User: The target is a bacterial addiction module toxin of the HicA family: MPSLPVISASDAVRALQRLGFIVVRQRGSHIILRKGSQGCVVPNHREIKTGTLAGLLKQGGVSISDFINALSS
The starting binder is an antibody Fv: VH: QVQLVQSGAEVKKPGSSVKVSCKASGGTSSKYTDSWVRQAPGQGLEYLGEVDNDFGIENYNKKFKGRVTITADKSTSTAYMELSSLRSEDTAVYYCARSDYGIYPDLGPFQYWGQGTMVTVSS VL: DVVMTQSPLSLPVTLGQPASISCRSSQSLVNIAGGSNLNWFQQRPGQSPRRLIYKASNRDSGVPDRFSGSGSGTDFTLKISRVEAEDVGVYYCMQDLHDPYTFGQGTKLEIK

Predicted complex (target, then binder):
């Protein structure tokens, strides 16, 4: 099973946008994205802890493998 | 249209706590943030913190670390702000404000404001 | 904390004349999508604040078109093309990109 990297909020948002999410709020320390009825919250950090990243992907219904593929596109 | 109606004015002694309510009415989405802002007499606006309804994210101004607690009761559509260990410098009008991001994405912050609640802290 | 600096702090204006309020932030307000997290509020005497402009240039619903916002990054301007008596009050800029959200000091607009 591939492990999640430590990445920035910008990298995470970019990958999620490639997976069809749109940014619906860009305020403060958190960025909210939505894809239909699914949504997730990305902390606006230079380095997102891998546990936090795993949690937000689960919240958004995004598999780790799909996310890692979207990161490397 | 959302209307925010706040609880009435309070007079408090130093060292005590105050809890201000903000009841929302009108049709809105479940995707919003309720924020609190205060204004000391003759002064400008100061942000206290907020709680997101959809994800439950809390953000507090570190100036008030440990003294501000923001909560909500979804069954009554009411948000609360509690400020503890009151000082005379906390005398201000306290406003609730709502940022809705569910109906139209990213329409910015503080679209709706309550009428304000005067909190006076005096010996 | 991001410091928001307004200029002028007091703005006497003749009825029917234009008014301009400057707001400068100590840090860039450009978000991930390239927009600017700068907002303008009006507080009429004895009233709650009312939002005028969000995301630097978007006029809120019900705000007269004589109000306009411009700028990006760190330098922003609120303009009133023709001041009316109802425009008396204090105007605040506010940034909502960096925690905590911070307001400018306010600009008191009055009719001379």
């Amino acid at each position: 099973m591939p492990s999640l990297p430590v990445i920035s909020a910008s990298d995470a948002v970019r990958a999620l946008q490639r997976l069809g999410f749109i940014v619906v709020r860009q305020r403060g320390s958190h960025i909210i994205l939505r894809k239909g009825s699914q949504g997730c919250v990305v902390p606006n950090h230079r380095e997102i802890k891998t546990g936090t990243l795993a949690g937000l992907l689960k919240q958004g219904g995004v598999s780790i493998s799909d996310f890692i593929n979207a990161l490397s596109s | 249209q959302v209307q925010l109606v706040q609880s009435g004015a309070e007079v408090k002694k130093p060292g005590s706590s105050v809890k201000v309510s903000c009841k929302a009415s009108g049709g809105t989405s479940s995707k919003y943030t309720d924020s609190w802002v205060r204004q000391a007499p003759g002064q400008g606006l100061e942000y206290l913190g907020e709680v997101d309804n959809d994800f439950g994210i809390e953000n507090y101004n570190k100036k008030f670390k440990g003294r501000v607690t923001i909560t909500a009761d979804k069954s009554t559509s009411t948000a609360y702000m509690e400020l503890s260990s009151l000082r005379s410098e906390d005398t201000a009008v306290y406003y609730c404000a709502r940022s809705d991001y569910g109906i139209y994405p990213d329409l910015g912050p503080f679209q709706y404001w309550g009428q304000g609640t005067m909190v006076t802290v005096s010996s | 904390d991001v410091v928001m600096t307004q200029s002028p702090l007091s703005l006497p204006v003749t009825l029917g004349q234009p008014a301009s309020i400057s707001c400068r932030s100590s840090q860039s307000l450009v978000n991930i999508a390239g927009g600017s997290n700068l907002n303008w509020f009006q507080q009429r005497p004895g009233q709650s604040p009312r939002r005028l402009i969000y995301k630097a240039s978007n006029r809120d619903s019900g705000v007269p078109d004589r109000f306009s916002g411009s700028g990006s990054g760190t330098d922003f301007t609120l303009k009133i093309s023709r001041v009316e008596a109802e425009d008396v009050g204090v105007y605040y800029c506010m940034q909502d990109l960096h925690d905590p959200y911070t307001f400018g000091q306010g600009t008191k607009l009055e009719i001379k």
Where do they meet?

Advisor: Mainly along the target's strands around Arg25, Gln26 and Arg27, and at its Gly28–Ser29 loop. The heavy chain (HC) faces target Arg25, Arg34 and a hydrophobic patch around Ile32 and Val41. The light chain (LC) follows target Gln26 through Ser29 and reaches Val13 in a helix. Numbering is sequential along each chain, not by an antibody scheme. Every structure and binding outcome here is computed rather than measured.

User: After HC I103L, does the antibody bind more or less avidly?

Advisor: Apparently neither; predicted binding looks unchanged. Neither isoleucine nor leucine holds a steady target contact at this CDR-H3 position, which may be why the swap matters little. The starting antibody remains the working design.

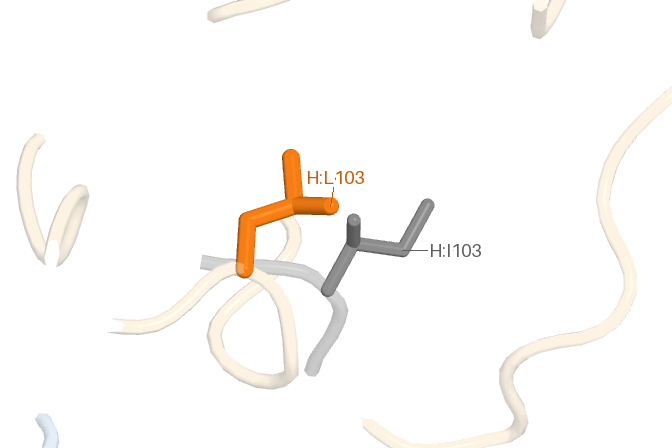
HC I103L, with the old side chain gray and the new one orange; target residues, blue in these close-ups, are too distant to appear here. In every panel, a dashed line is a polar contact in that particular model; only those that persist from model to model count as bonds in the text.

User: I'm thinking about HC D54E. Is it worth it?

Advisor: Probably, yes; a gain in binding is predicted. Asp54 in CDR-H2 has no lasting target contact, whereas Glu54 forms salt bridges with target Arg25 and Arg34. The extra methylene plausibly brings the same charge within reach. Elsewhere, HC Glu50 gives up its bridge to Arg25, and HC Ser35, Ser99 and Tyr101 gain hydrogen bonds to target Arg27. D54E enters the working design.

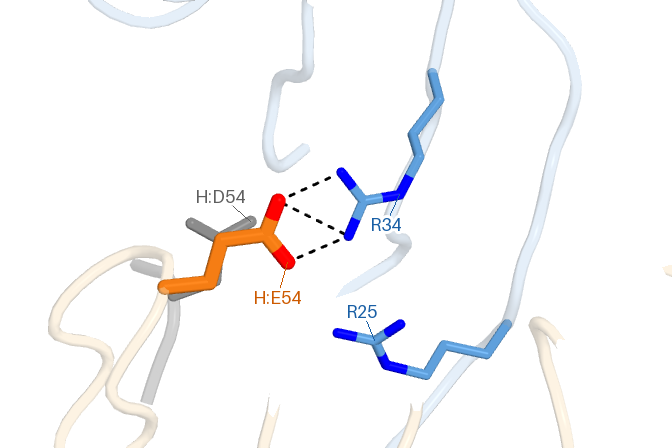
HC D54E with target Arg25 and Arg34.

User: Is the HC Y101E variant likely to gain or lose affinity?

Advisor: Likely neither; affinity is predicted to hold. Tyr101 in CDR-H3 lies against target Arg25 and hydrogen-bonds to Arg27. Glutamate makes salt bridges with both, but HC Ser35 and LC Tyr101 lose their bonds to Arg27, so gains and losses may cancel. The working design keeps tyrosine.

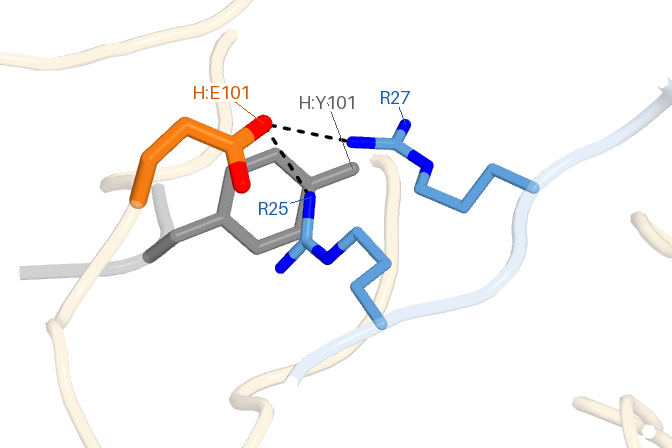
HC Y101E with target Arg25 and Arg27.

User: Does HC G108A make binding more or less avid?

Advisor: Much less avid, the predictions suggest. Gly108 in CDR-H3 has no steady target contact in the working design, and alanine only grazes target Arg25. HC Ser35, Ser99 and Tyr101 lose their bonds to target Arg27. The loop may need glycine's small size or backbone freedom, and glycine stays.

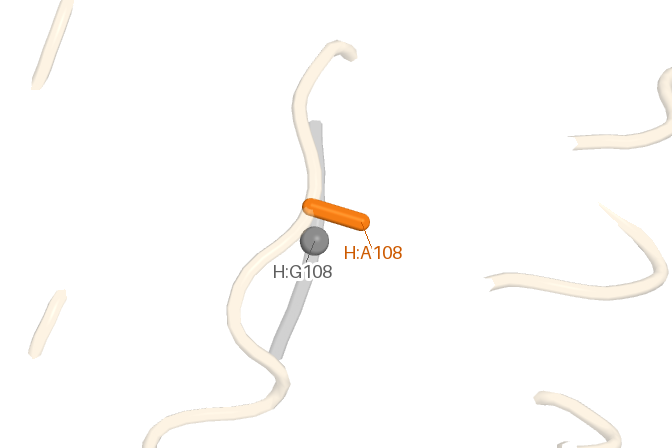
HC G108A, with the old binder laid onto the new pose and no target residue near enough to draw.

User: Would LC D99H be worth making?

Advisor: Probably not; binding is predicted to fall sharply. Asp99 in CDR-L3 hydrogen-bonds to target Ser29, while histidine loses that bond and merely brushes Gly28. A compact carboxylate seems to suit this target loop better than a ring. The substitution is dropped.

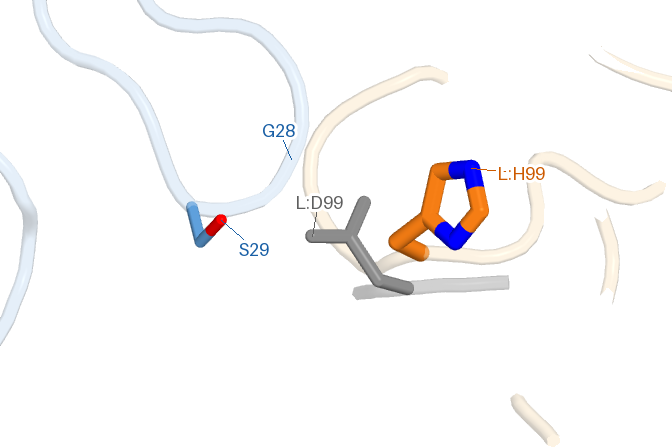
LC D99H with target Gly28 and Ser29.

User: Assess whether LC I32R is likely to gain or lose affinity.

Advisor: It is predicted to lose a great deal. LC Ile32, in CDR-L1, nestles against target Ser10, Val13, Gln26 and Ile31, and its backbone hydrogen-bonds to Gln26. The arginine variant cannot be placed reliably on the target, so its contacts are unknown. A long, charged side chain presumably fits this partly hydrophobic spot poorly. Isoleucine is retained.

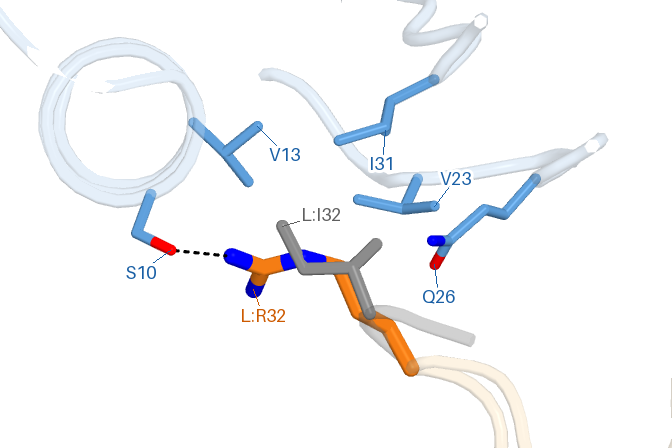
LC I32R with target Ser10, Val13, Val23, Gln26 and Ile31.

User: With LC D99G, does the antibody bind more or less avidly?

Advisor: Far less avidly, by prediction. Glycine gives up aspartate's hydrogen bond to target Ser29 and makes no stable contact in return. Both histidine and glycine fare badly here, which points to the missing aspartate more than to crowding. LC Asp99 stays.

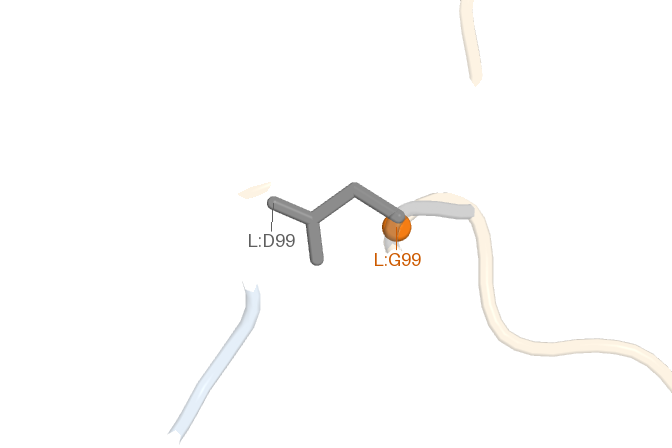
LC D99G, with the old binder overlaid on the new pose and no target residue close enough to show.

User: What about LC L97T? Worth it?

Advisor: Probably not; weaker binding is expected. Leu97 in CDR-L3 rests against target Gln26, whereas threonine only skims Gln26 and Gly28. The shorter, more polar side chain probably covers that surface less well, and new contacts from LC Asp99 do not appear to compensate. The working design is unchanged.

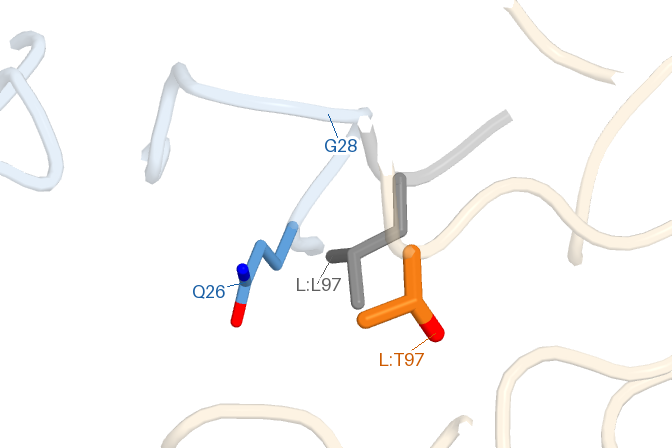
LC L97T with target Gln26 and Gly28.

User: Is LC N37D likely to raise or lower affinity?

Advisor: Likely to lower it, and the predicted loss is large. Asn37 in CDR-L1 hydrogen-bonds to the backbone of target Gln26, a residue that aspartate hardly touches. Asparagine's amide can donate a hydrogen bond to a backbone carbonyl and a carboxylate cannot, which may explain the loss even beside so many target arginines. Asparagine is kept.

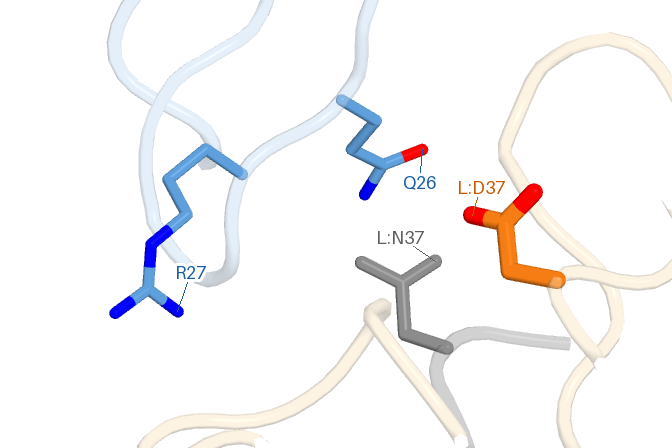
LC N37D with target Gln26 and Arg27.

User: After HC E54Y, is binding more or less avid?

Advisor: Less avid, as modelled. Glutamate's salt bridges to target Arg25 and Arg34 disappear, and tyrosine makes only glancing contact with target Ser37. This supports the idea that the position needs negative charge as well as reach. HC Glu54 remains.

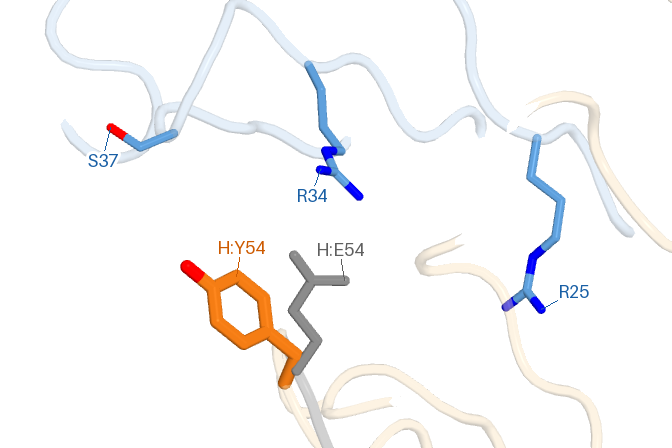
HC E54Y with target Arg25, Arg34 and Ser37.

User: I'm considering LC D96N. Is it worthwhile?

Advisor: Probably not; binding is predicted to fall. Asp96 in CDR-L3 makes a backbone-to-backbone hydrogen bond with target Gly28, while asparagine only brushes Gln26, Arg27 and Gly28. The charge near Arg27 may help hold the backbone in position, so a side-chain change can cost a backbone bond. Aspartate stays.

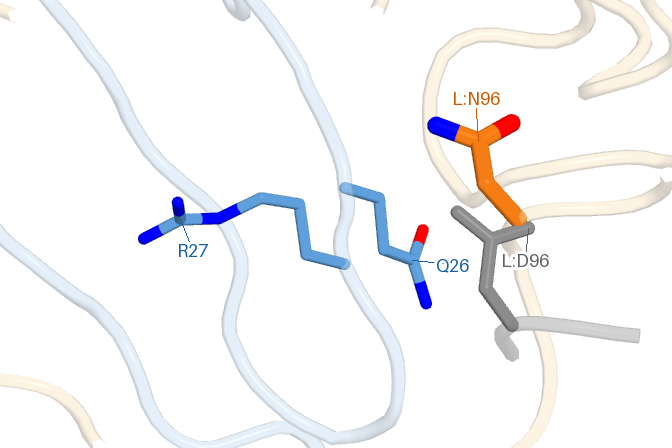
LC D96N with target Gln26 and Arg27.

User: Should the HC D106G variant gain or lose affinity?

Advisor: It is expected to lose heavily. Asp106 in CDR-H3 sits against target Arg25; glycine scarcely reaches target Val24. The antibody shifts on the target, and HC Tyr101 also loses its packing against Arg25. Removing the side chain may both uncover that arginine and loosen the loop. The variant is set aside.

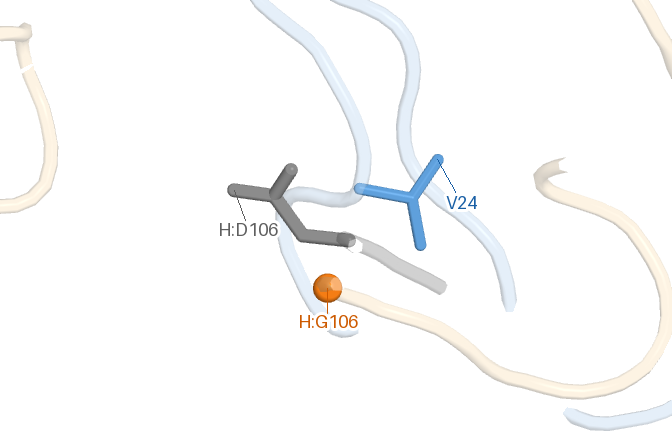
HC D106G with target Val24, the old binder laid onto the new pose.

User: Does the antibody bind more or less avidly after HC E50D?

Advisor: Less avidly, according to the prediction. Glu50 in CDR-H2 forms a salt bridge with target Arg27 in the working design. Aspartate bridges to both Arg25 and Arg27, but the pose moves and HC Tyr101 no longer lies against Arg25. The shorter acid may reach its partners at the expense of the surrounding fit. HC Glu50 is retained.

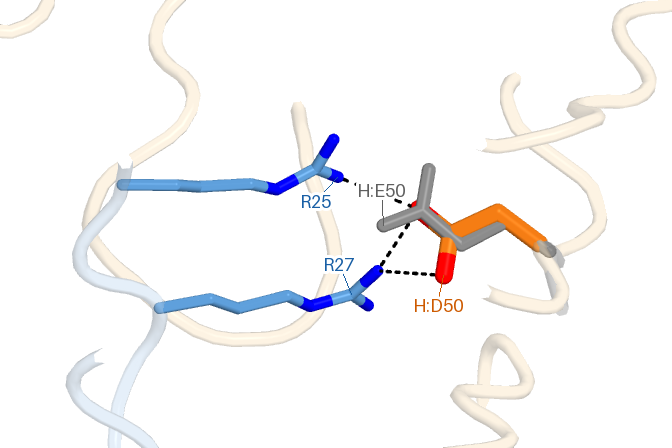
HC E50D with target Arg25 and Arg27, the old binder overlaid on the new pose.

User: Is LC L97V worth a try?

Advisor: Probably not; a drop in binding is predicted. Leucine's packing against target Gln26 gives way to faint contact with Gln26, Arg27 and Gly28. Valine is hydrophobic yet falls short as threonine does, suggesting that leucine's length and shape are what count. Leucine stays.

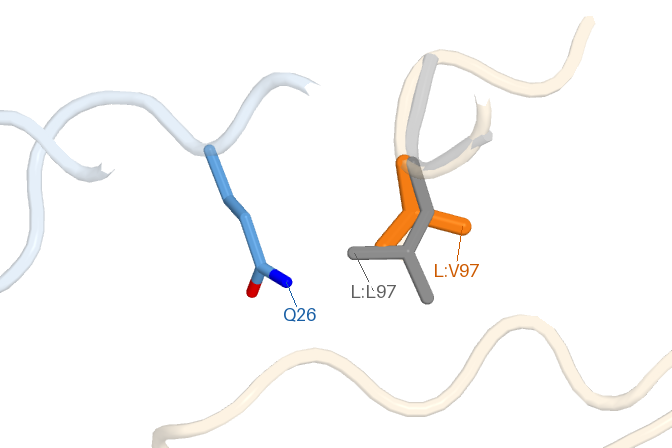
LC L97V with target Gln26, the old binder laid onto the new pose.

User: Assess HC F55Y: a likely gain or loss of affinity?

Advisor: Likely neither; computed affinity is about the same. Either ring at this CDR-H2 position lies against target Ile32, Gly39, Val41 and Gln59. The ring seems to do the work, with the hydroxyl adding nothing evident. The working design keeps phenylalanine.

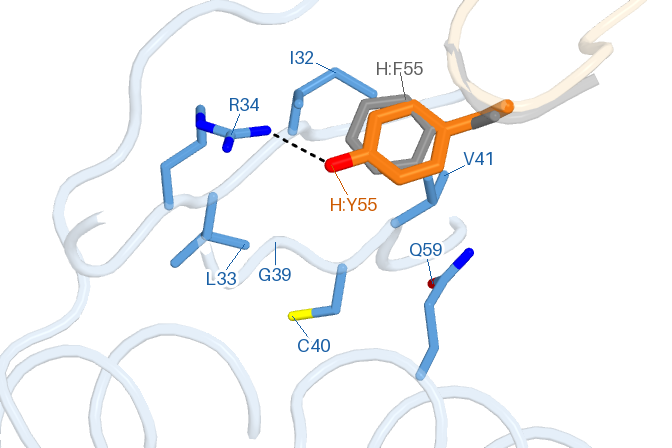
HC F55Y with target residues including Ile32, Gly39, Val41 and Gln59.

User: With HC Y101H, is binding more or less avid?

Advisor: More avid, the predictions suggest. Histidine keeps tyrosine's packing against target Arg25 but not its hydrogen bond to Arg27, while LC Tyr101 gains a bond to the backbone of target Gly28. The smaller ring may fit better, though the contacts do not clearly explain the gain. HC Ser35 and Ser99 also lose their bonds to Arg27, so those losses alone are unlikely to explain the earlier declines. Y101H joins D54E in the working design.

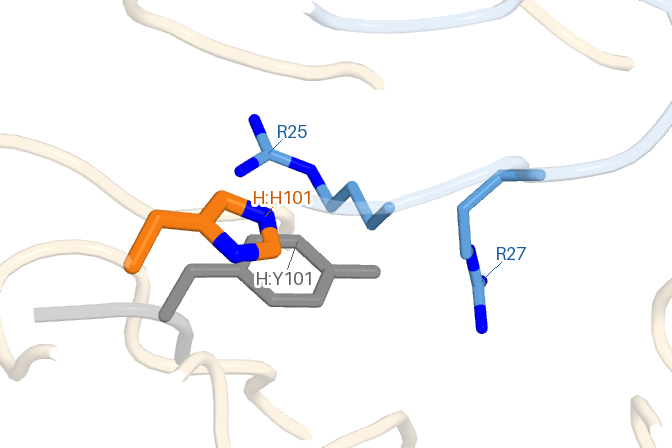
HC Y101H with target Arg25 and Arg27.

User: I'm thinking about HC P105E. Worth it?

Advisor: Probably, yes; stronger binding is predicted. Pro105 in CDR-H3 has no steady target contact, and glutamate only grazes target Val24. Its neighbours do more: HC His101 gains a hydrogen bond to target Arg25, and HC Tyr104 settles against target Arg34 and bonds to the Gly36 backbone, although LC Tyr101 loses its bond to target Gly28. Removing proline's constraint may let the loop seat better, with the charge possibly helping. P105E is carried forward.

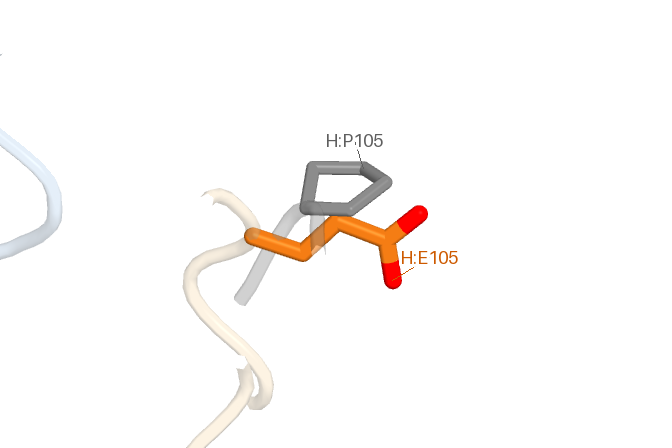
HC P105E, with no target residue near enough to draw.

User: Which design comes out best overall?

Advisor: The one carrying HC D54E, Y101H and P105E, with the LC unchanged. Its predicted binding is far better than the starting antibody's, and its interface is modelled with confidence.

Its sequences are: VH: QVQLVQSGAEVKKPGSSVKVSCKASGGTSSKYTDSWVRQAPGQGLEYLGEVDNEFGIENYNKKFKGRVTITADKSTSTAYMELSSLRSEDTAVYYCARSDHGIYEDLGPFQYWGQGTMVTVSS VL: DVVMTQSPLSLPVTLGQPASISCRSSQSLVNIAGGSNLNWFQQRPGQSPRRLIYKASNRDSGVPDRFSGSGSGTDFTLKISRVEAEDVGVYYCMQDLHDPYTFGQGTKLEIK

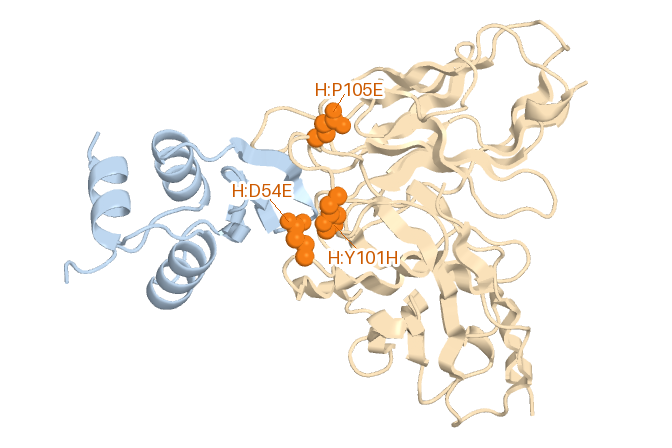
The whole final complex, with the target pale blue, the binder pale orange and the side chains that differ from the start as orange spheres.

User: What does this target want from a binder?

Advisor: The predictions favor well-placed acids around its arginines: HC Glu54 reaching target Arg25 and Arg34, HC Glu50 and LC Asp96 pairing with Arg27, and HC Asp106 lying against Arg25. At HC 50 and 54, glutamate does better than the shorter aspartate.

They also favor close packing: an aromatic ring at HC 55 over target Ile32 and Val41, isoleucine at LC 32 against target Val13 and Ile31, and leucine at LC 97 against target Gln26. Specific hydrogen bonds come from LC Asn37 to the target's Gln26 backbone and from LC Asp99 to its Ser29. In CDR-H3, the preferred residues are histidine at 101, glutamate over proline at 105 and glycine at 108, the last two probably for loop shape.

The predictions argue against arginine at LC 32, short branched residues at LC 97, a methyl group at HC 108 and removing the acids at HC 54, HC 106, LC 96 or LC 99. Nor do they reward negative charge everywhere on this basic site: it brings no predicted gain at HC 101 and a large predicted loss at LC 37, where the target's backbone appears to need a hydrogen-bond donor.